Q: What is the target, and where does the binder sit?

A: It is a HAD family phosphatase from Pasteurella multocida, possibly just one domain. The site spans several beta strands and the neighbouring helices and loops. The structures and every effect on binding are computational judgments, drawn from prediction rather than measurement.

Q: The target sequence is: MLGLYELLHFLKARHIKMAVATSSFPKIIQAVFDKLKLWGYFILQCSADDEQLGKPHPAVYLKTIQKLGISSKECLVIEDSIVGLIAAKAANLRTFIVNTHYQNAQFAIADARLPTRLDVIKKLEDD

The starting design, a 93-residue minibinder, is: SKNPIPPLLSAKEEGEVLAEIMEDVKKNPKAKAAMEKMIEKYKDTPGGKKLKKAFENPDVLKDPKYYKALLNDLRPNAKSVDKDFGKVFKYLN

The predicted pose of the binder on its target:
Amino acid sequence: MLGLYELLHFLKARHIKMAVATSSFPKIIQAVFDKLKLWGYFILQCSADDEQLGKPHPAVYLKTIQKLGISSKECLVIEDSIVGLIAAKAANLRTFIVNTHYQNAQFAIADARLPTRLDVIKKLEDD
Amino acid sequence: SKNPIPPLLSAKEEGEVLAEIMEDVKKNPKAKAAMEKMIEKYKDTPGGKKLKKAFENPDVLKDPKYYKALLNDLRPNAKSVDKDFGKVFKYLN
Repeated sequence: MLGLYELLHFLKARHIKMAVATSSFPKIIQAVFDKLKLWGYFILQCSADDEQLGKPHPAVYLKTIQKLGISSKECLVIEDSIVGLIAAKAANLRTFIVNTHYQNAQFAIADARLPTRLDVIKKLEDD
Repeated sequence: SKNPIPPLLSAKEEGEVLAEIMEDVKKNPKAKAAMEKMIEKYKDTPGGKKLKKAFENPDVLKDPKYYKALLNDLRPNAKSVDKDFGKVFKYLN
């Protein structure tokens, strides 16, 4: 999990609200959180167990910002996939793509394209 | 920056962790028995067949295409499948 705990520590130290929006089953995500000991970092877990409204539909992101009680202007999505990027942009959210193929033209609508979570930290520090 | 930031686990990362969880299930007799019951319950569905393969060889879950296909094939029975995962995973920790 390159850069995961570094990014979570960085965000927690800044008192940033953290949520996960996922297409996985809730019990799978709960088991992942138990395994990775993530419960201390995230204030909300939102999963799309409704396949009719899964990514690239923006529903999971709209539910997440509603449950967080924040405006879309206050949110940054970190995504690794084209369908997730489309979903987040359709929800009118600032979105960074983070993956090993970030230079691919399909990701051009992202607000930033970065190879690792460590590069997300660097970009946020520059703000 | 005033941006609240919801970090996301990738499908690849979720699948890698689920592979480790499946190894943990194999090592716990009660979790193993519950998973075998779940696999038998769904044996005639594409999702159940993929779940059986993933339990027998958890390394297949490290391929995000396989992991996504597993989730999609389990979704026709989503509510019961999720409850059954809960019955399995409750014995871990």

How do the trials proceed?

A: Each makes substitutions in the reference, the best binder so far, and is compared with it.

Q: The first trial is F85L. Binder F85, in a helix, rests against target I28. Is binding diminished?

A: No, it is predicted to be undiminished, and the reference stays. Leucine touches target I28 and F25, so an aromatic ring seems unnecessary here.

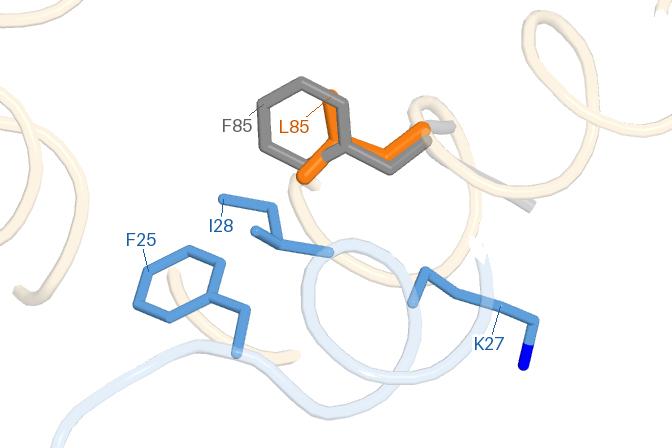
F85L near target F25, K27 and I28, with the old side chain gray, the new one orange and target residues blue. These views use one predicted model apiece and draw its polar contacts as dashes; a bond that most other predictions lack is treated as absent in the text.

Q: Binder I5, in the N-terminal strand, nestles among target L11, L76 and I78. Is I5K an upgrade?

A: No, a large predicted downgrade. Lysine lies against target A19, T64 and L68 instead, and its backbone pairs with L76 and I78 rather than K17. Both surroundings are largely nonpolar, and probably accommodate a charge poorly.

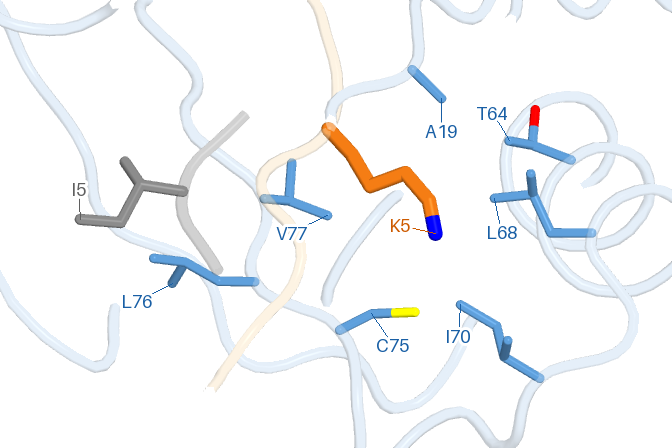
I5K with target A19, T64, L68 and L76.

Q: Binder L9, in a loop, contacts target L4. True or false: L9M would favor binding.

A: False; it is expected to disfavor binding. Methionine meets target M1, V32 and L36 instead. These are suitable nonpolar partners, so the contacts leave the loss unexplained.

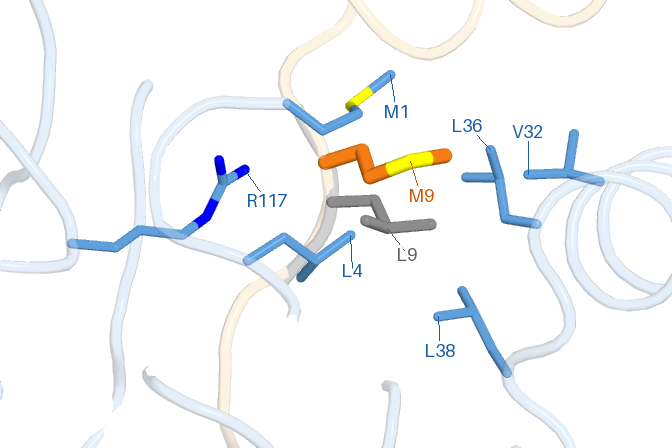
L9M with target M1, L4, V32 and L36.

Q: Binder P7 touches target L8 and F42, and binder L74 touches target F25. Rank P7S with L74M against the reference: which binds more strongly?

A: Neither; they look equivalent in the predictions, so the reference stands. Serine sits by target E79, while methionine keeps the F25 contact, plausibly doing leucine's nonpolar job.

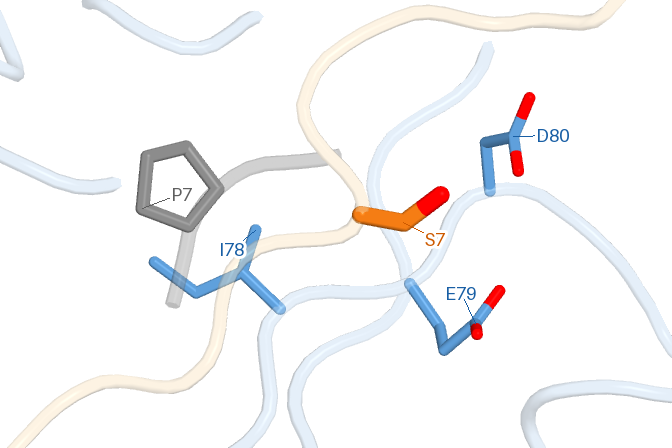
P7S with target I78, E79 and D80.

Q: Binder R75 hydrogen-bonds to the backbone of target S23 and lies against E51. Does R75Q weaken or strengthen binding?

A: It weakens predicted binding. Glutamine loses both contacts and only grazes target F25. It is probably too short to reach the S23 backbone, and it offers acidic E51 no positive charge.

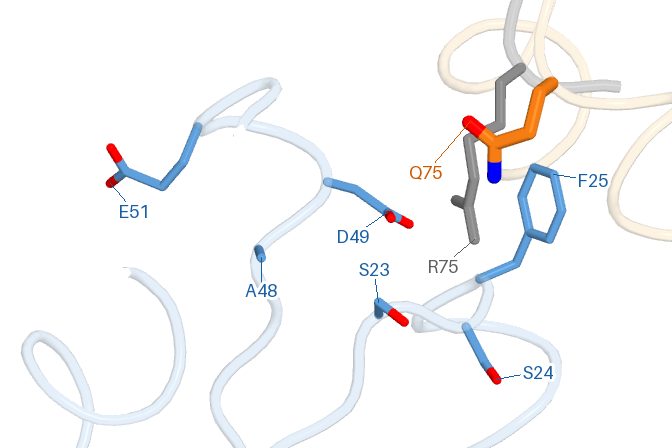
R75Q with target S23, F25 and E51.

Q: Binder D82 sits against target F25, P26 and K27, hydrogen-bonding to the K27 backbone. Judge D82I: does binding drop?

A: Yes, computed binding drops. Isoleucine still touches target F25 and P26, but its side chain cannot hydrogen-bond. This spot seems to need a polar group for the K27 backbone.

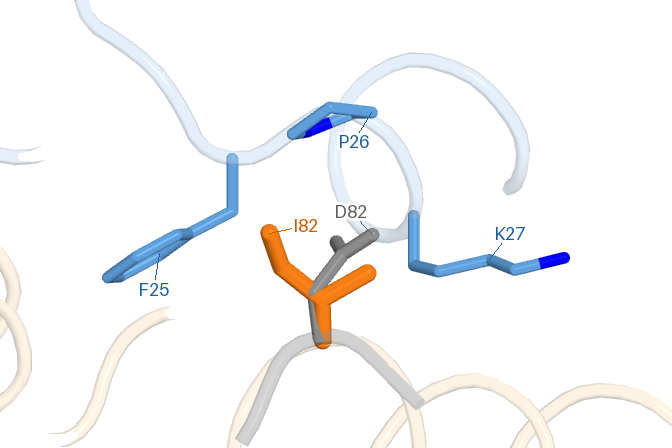
D82I with target F25, P26 and K27.

Q: Binder P6, in the strand, contacts target A19. Is binding diminished in the P6M variant?

A: No, it is predicted to be enhanced, and P6M enters the reference. Methionine forms backbone hydrogen bonds with target A19 and A21 and reaches F42 and I78. The strand also shifts register, bringing binder P4 alongside target A19. Proline lacks a backbone NH, so replacing it likely improves strand pairing while supplying a longer nonpolar side chain.

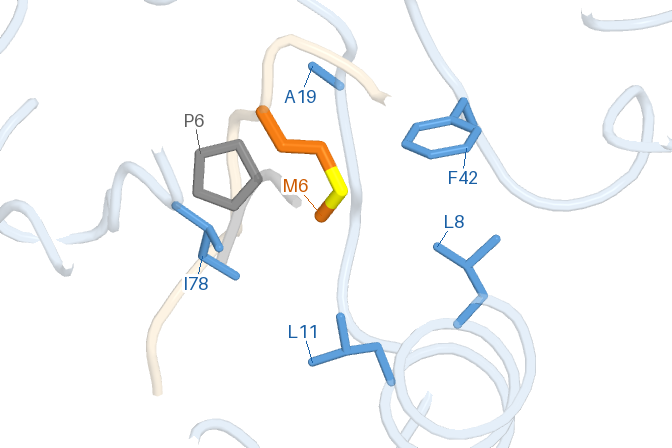
P6M with target A19, F42 and I78.

Q: Binder P4 now touches target L11 and I16 and pairs with the A19 backbone. Is P4T an upgrade?

A: No, more of a sidegrade in the predictions, and it is not kept. Threonine lies by target K17 and I70 and pairs with E74 and L76, while binder I5 takes over L11 and I16. The strand apparently slides back, trading one set of contacts for a comparable one.

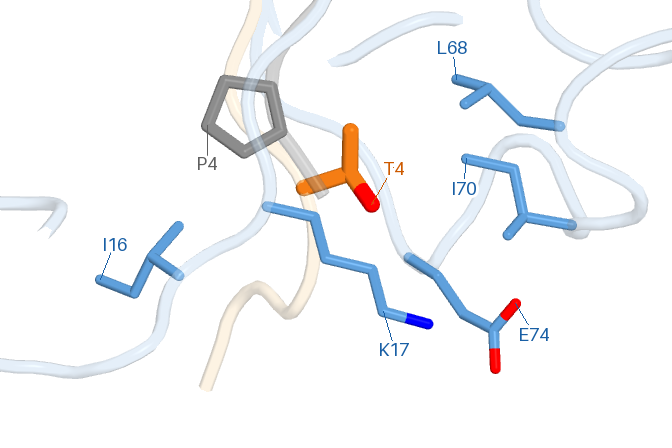
P4T with target K17, I70 and E74.

Q: Binder N93, the last residue, only brushes target D34. True or false: N93H would favor binding.

A: False; modelled binding is essentially unaffected, and the reference stays. Histidine makes fuller contact with target D34, but a likely mobile chain end may contribute little.

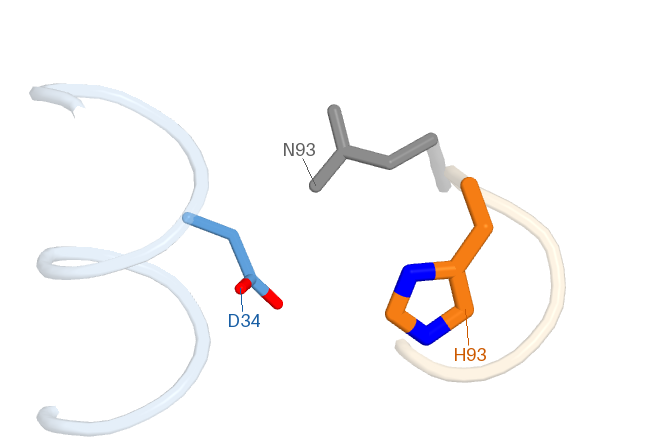
N93H with target D34.

Q: Binder R75 and D82 hydrogen-bond to the backbones of target S23 and K27, respectively. Which binds more strongly, R75I with D82L or the reference?

A: The reference is predicted to. Isoleucine scarcely reaches target F25, leucine rests on P26 and K27, and both hydrogen bonds vanish. The blame cannot be divided, but the result fits the earlier losses at each position.

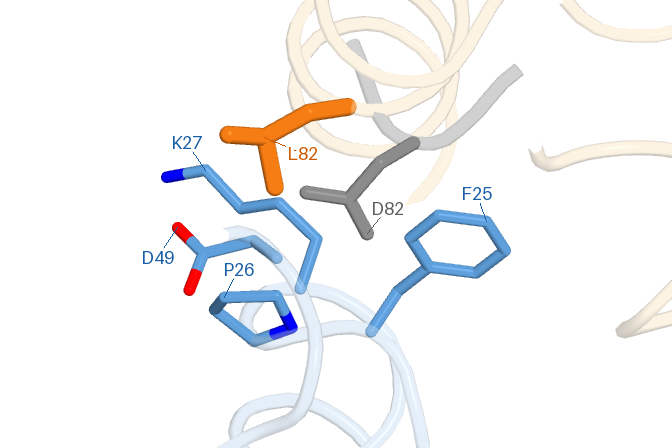
D82L with target F25, P26 and K27.

Q: Binder D82 still caps the backbone of target K27 and touches F25 and P26. Does D82N weaken or strengthen binding?

A: Neither; predicted binding is steady, and the reference keeps aspartate. Asparagine preserves those contacts, including the hydrogen bond. Alongside the nonpolar variants, this suggests the bond matters more than the negative charge.

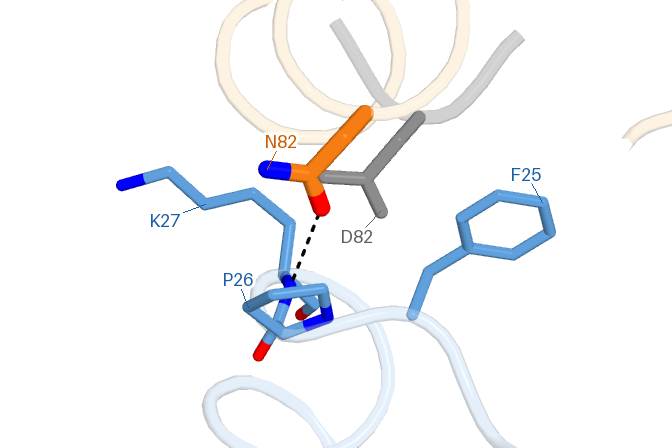
D82N with target F25, P26 and K27.

Q: Binder E13, in the first helix, touches target M1 and forms a salt bridge with R117. Judge E13A: does binding drop?

A: Yes, it is expected to drop. Alanine keeps the target M1 contact but loses the salt bridge, the likeliest cause, although the binder's strand contacts also rearrange.

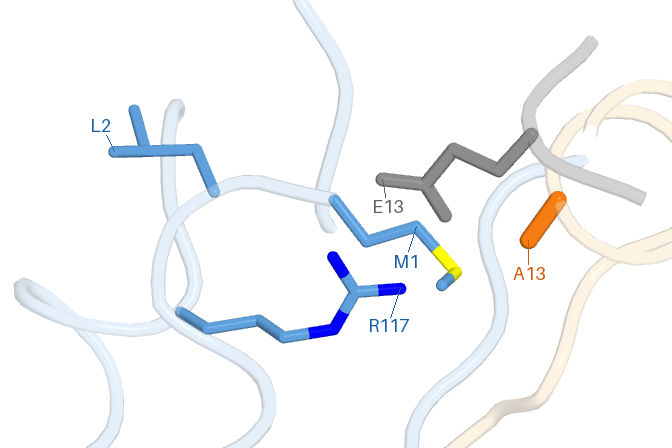
E13A with target M1, L2 and R117.

Q: Binder N3 touches target K17 and I70, pairs with E74 and L76, and bonds through its side chain to the K17 and E74 backbones. Binder M38 has no consistent target contact. Is binding diminished by N3H with M38F?

A: No, it is enhanced in the predictions, and both are carried forward. Histidine keeps the packing and strand pairing but loses the side-chain bonds, while phenylalanine stays off the interface. The contacts do not explain the gain, and neither substitution can be credited alone.

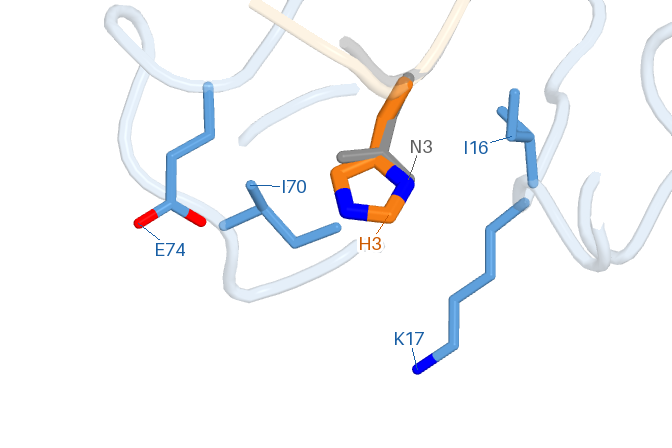
N3H with target K17, I70 and E74.

Q: Binder G86, in the last helix, has only a glancing contact with target K27. Is G86Y an upgrade?

A: No, a predicted sidegrade, so glycine stays. Tyrosine leans on target K27, but covering a flexible, probably exposed lysine seems to earn little.

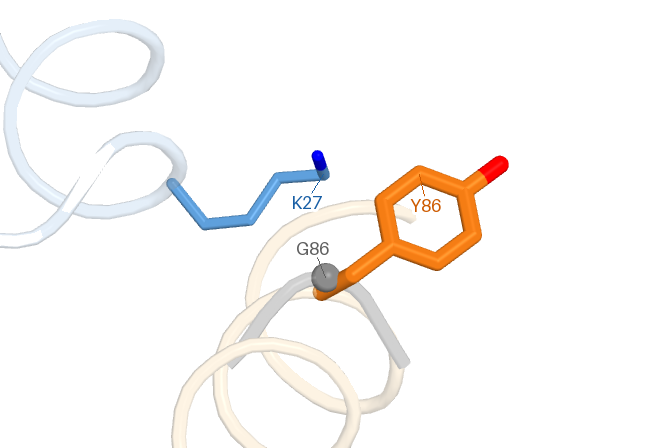
G86Y with target K27.

Q: Binder K2 skims target I16 and E74, while binder E13 touches target M1 and bridges to R117. True or false: K2M with E13M would favor binding.

A: False; the pair is computed to disfavor it. Binder M2 contacts target I16, and binder M13 contacts target M1 and L4. New hydrogen bonds appear elsewhere, but the salt bridge is gone. That echoes E13A, though K2M may share the blame.

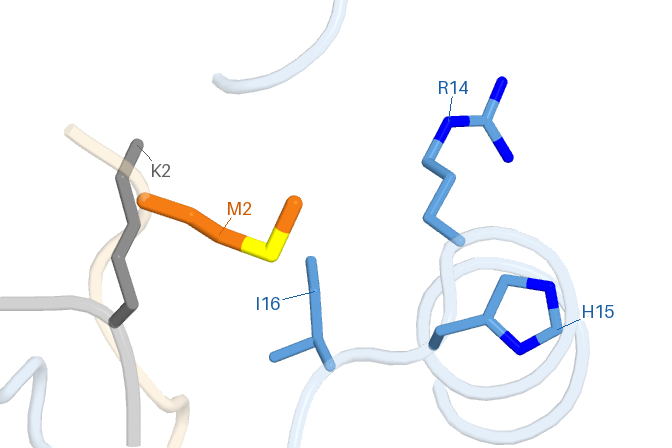
K2M with target R14, H15 and I16.

Q: Binder P7 now lies against target E79. Rank P7S alone against the reference: which binds more strongly?

A: Neither; their predicted binding looks equivalent, and proline stays. Serine keeps that contact, pairs with the backbone of target I78 and hydrogen-bonds to D80. The new bonds may merely offset the loss of proline's rigidity and bonds to water.

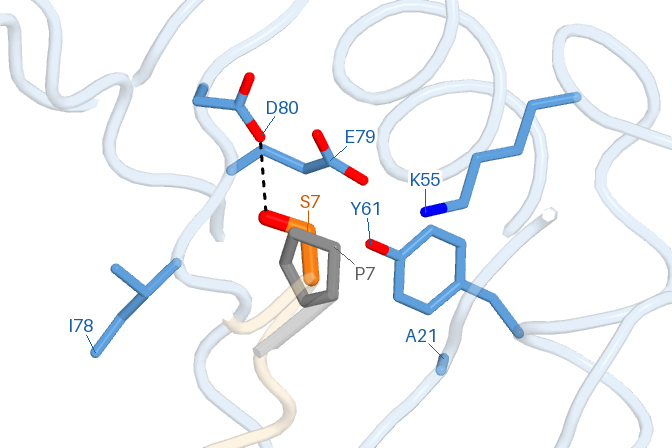
P7S with target I78, E79 and D80.

Q: Binder P7 contacts target E79, and binder L18 just grazes target I28. Does P7F with L18Y weaken or strengthen binding?

A: It weakens modelled binding. Phenylalanine pairs with target I78 and presses against E79, D80 and R117. Tyrosine touches target I28 and V32 and bonds to S24, which loses its bond to binder E14. A bulky ring among charged residues could be costly, as could displacing E14, but neither substitution is isolated.

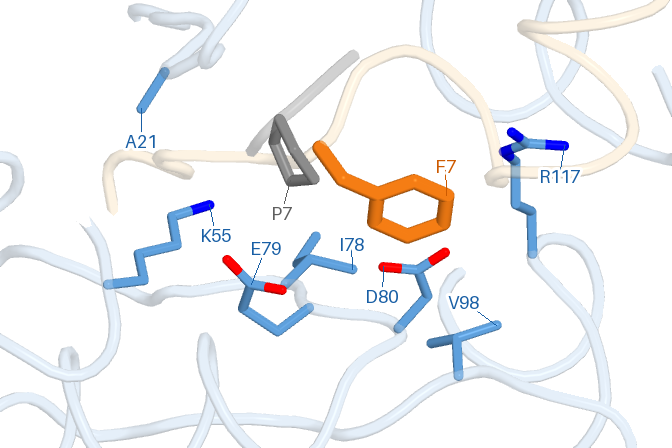
P7F with target I78, E79, D80 and R117.

Q: Binder P4 touches target L11 and I16, and binder L9 touches target M1 and L36. Judge P4D with L9F: does binding drop?

A: Yes, predicted binding drops sharply, and the pose shifts. Aspartate ends up by target K17 and I70, close to the like charge of E74. Phenylalanine meets target M1, I29, V32, F33 and L38, and binder H3 loses contacts. Repulsion and crowding are both plausible, and cannot be separated here.

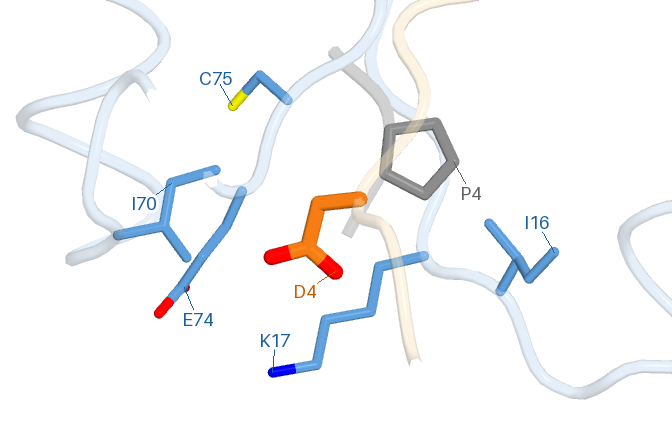
P4D with target K17, I70 and E74.

Q: Binder P4 remains against target L11 and I16, paired with A19. Is binding diminished in the P4V variant?

A: No, it is expected to be enhanced, and this becomes the reference. Valine keeps those contacts, reaches target L76 and I78, and adds backbone pairing with K17. It favors strands and supplies the NH that proline lacks. Threonine has a similar shape and an NH too, yet gave no gain, so a fully nonpolar side chain probably matters.

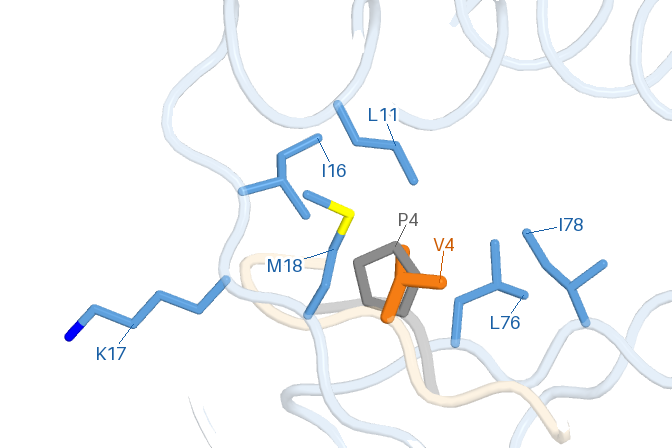
P4V with target L11, I16, K17, L76 and I78.

Q: Which design is best overall?

A: The one carrying N3H, P4V, P6M and M38F. Its predicted binding is far better than that of the start, and its modelled interface is confident.

Its sequence is: SKHVIMPLLSAKEEGEVLAEIMEDVKKNPKAKAAMEKFIEKYKDTPGGKKLKKAFENPDVLKDPKYYKALLNDLRPNAKSVDKDFGKVFKYLN

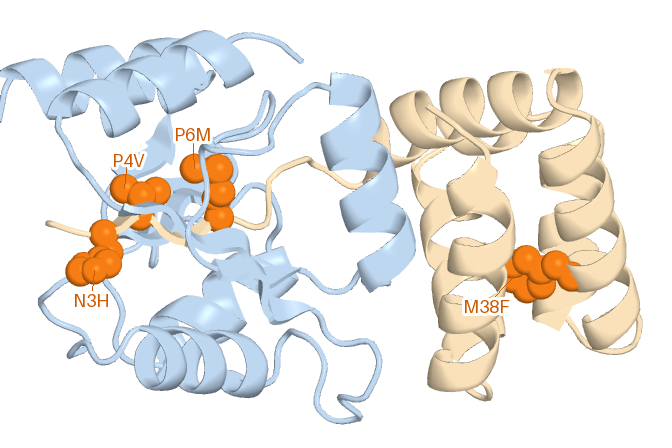
The final complex, with the target pale blue, the binder pale orange and side chains that differ from the start as orange spheres.

Q: What does this target want from a binder?

A: The predictions favor a strand at binder positions 3 to 6 that pairs with target K17, A19 and A21 on one side and E74, L76 and I78 on the other. They prefer nonpolar residues with a free backbone NH: valine at 4 against target L11 and I16, isoleucine at 5 against Y61, T64 and L68, and methionine at 6 against L8 and F42. Histidine at 3 is supported only together with binder F38.

Beyond the strand, they favor leucine at 9 and specific polar partners: glutamate at 13 for target R117, arginine at 75 for the S23 backbone, and aspartate or asparagine at 82 for the K27 backbone. Binder positions 74 and 85 tolerate similar nonpolar residues near target F25 and I28, position 7 tolerates serine, and extra bulk at 86 or 93 brings no clear benefit.

The predictions argue against lysine at 5 and against trading the polar anchors for nonpolar contact. Aspartate at 4 and aromatic rings at 7, 9 or 18 also look risky, though each was tried only in combination.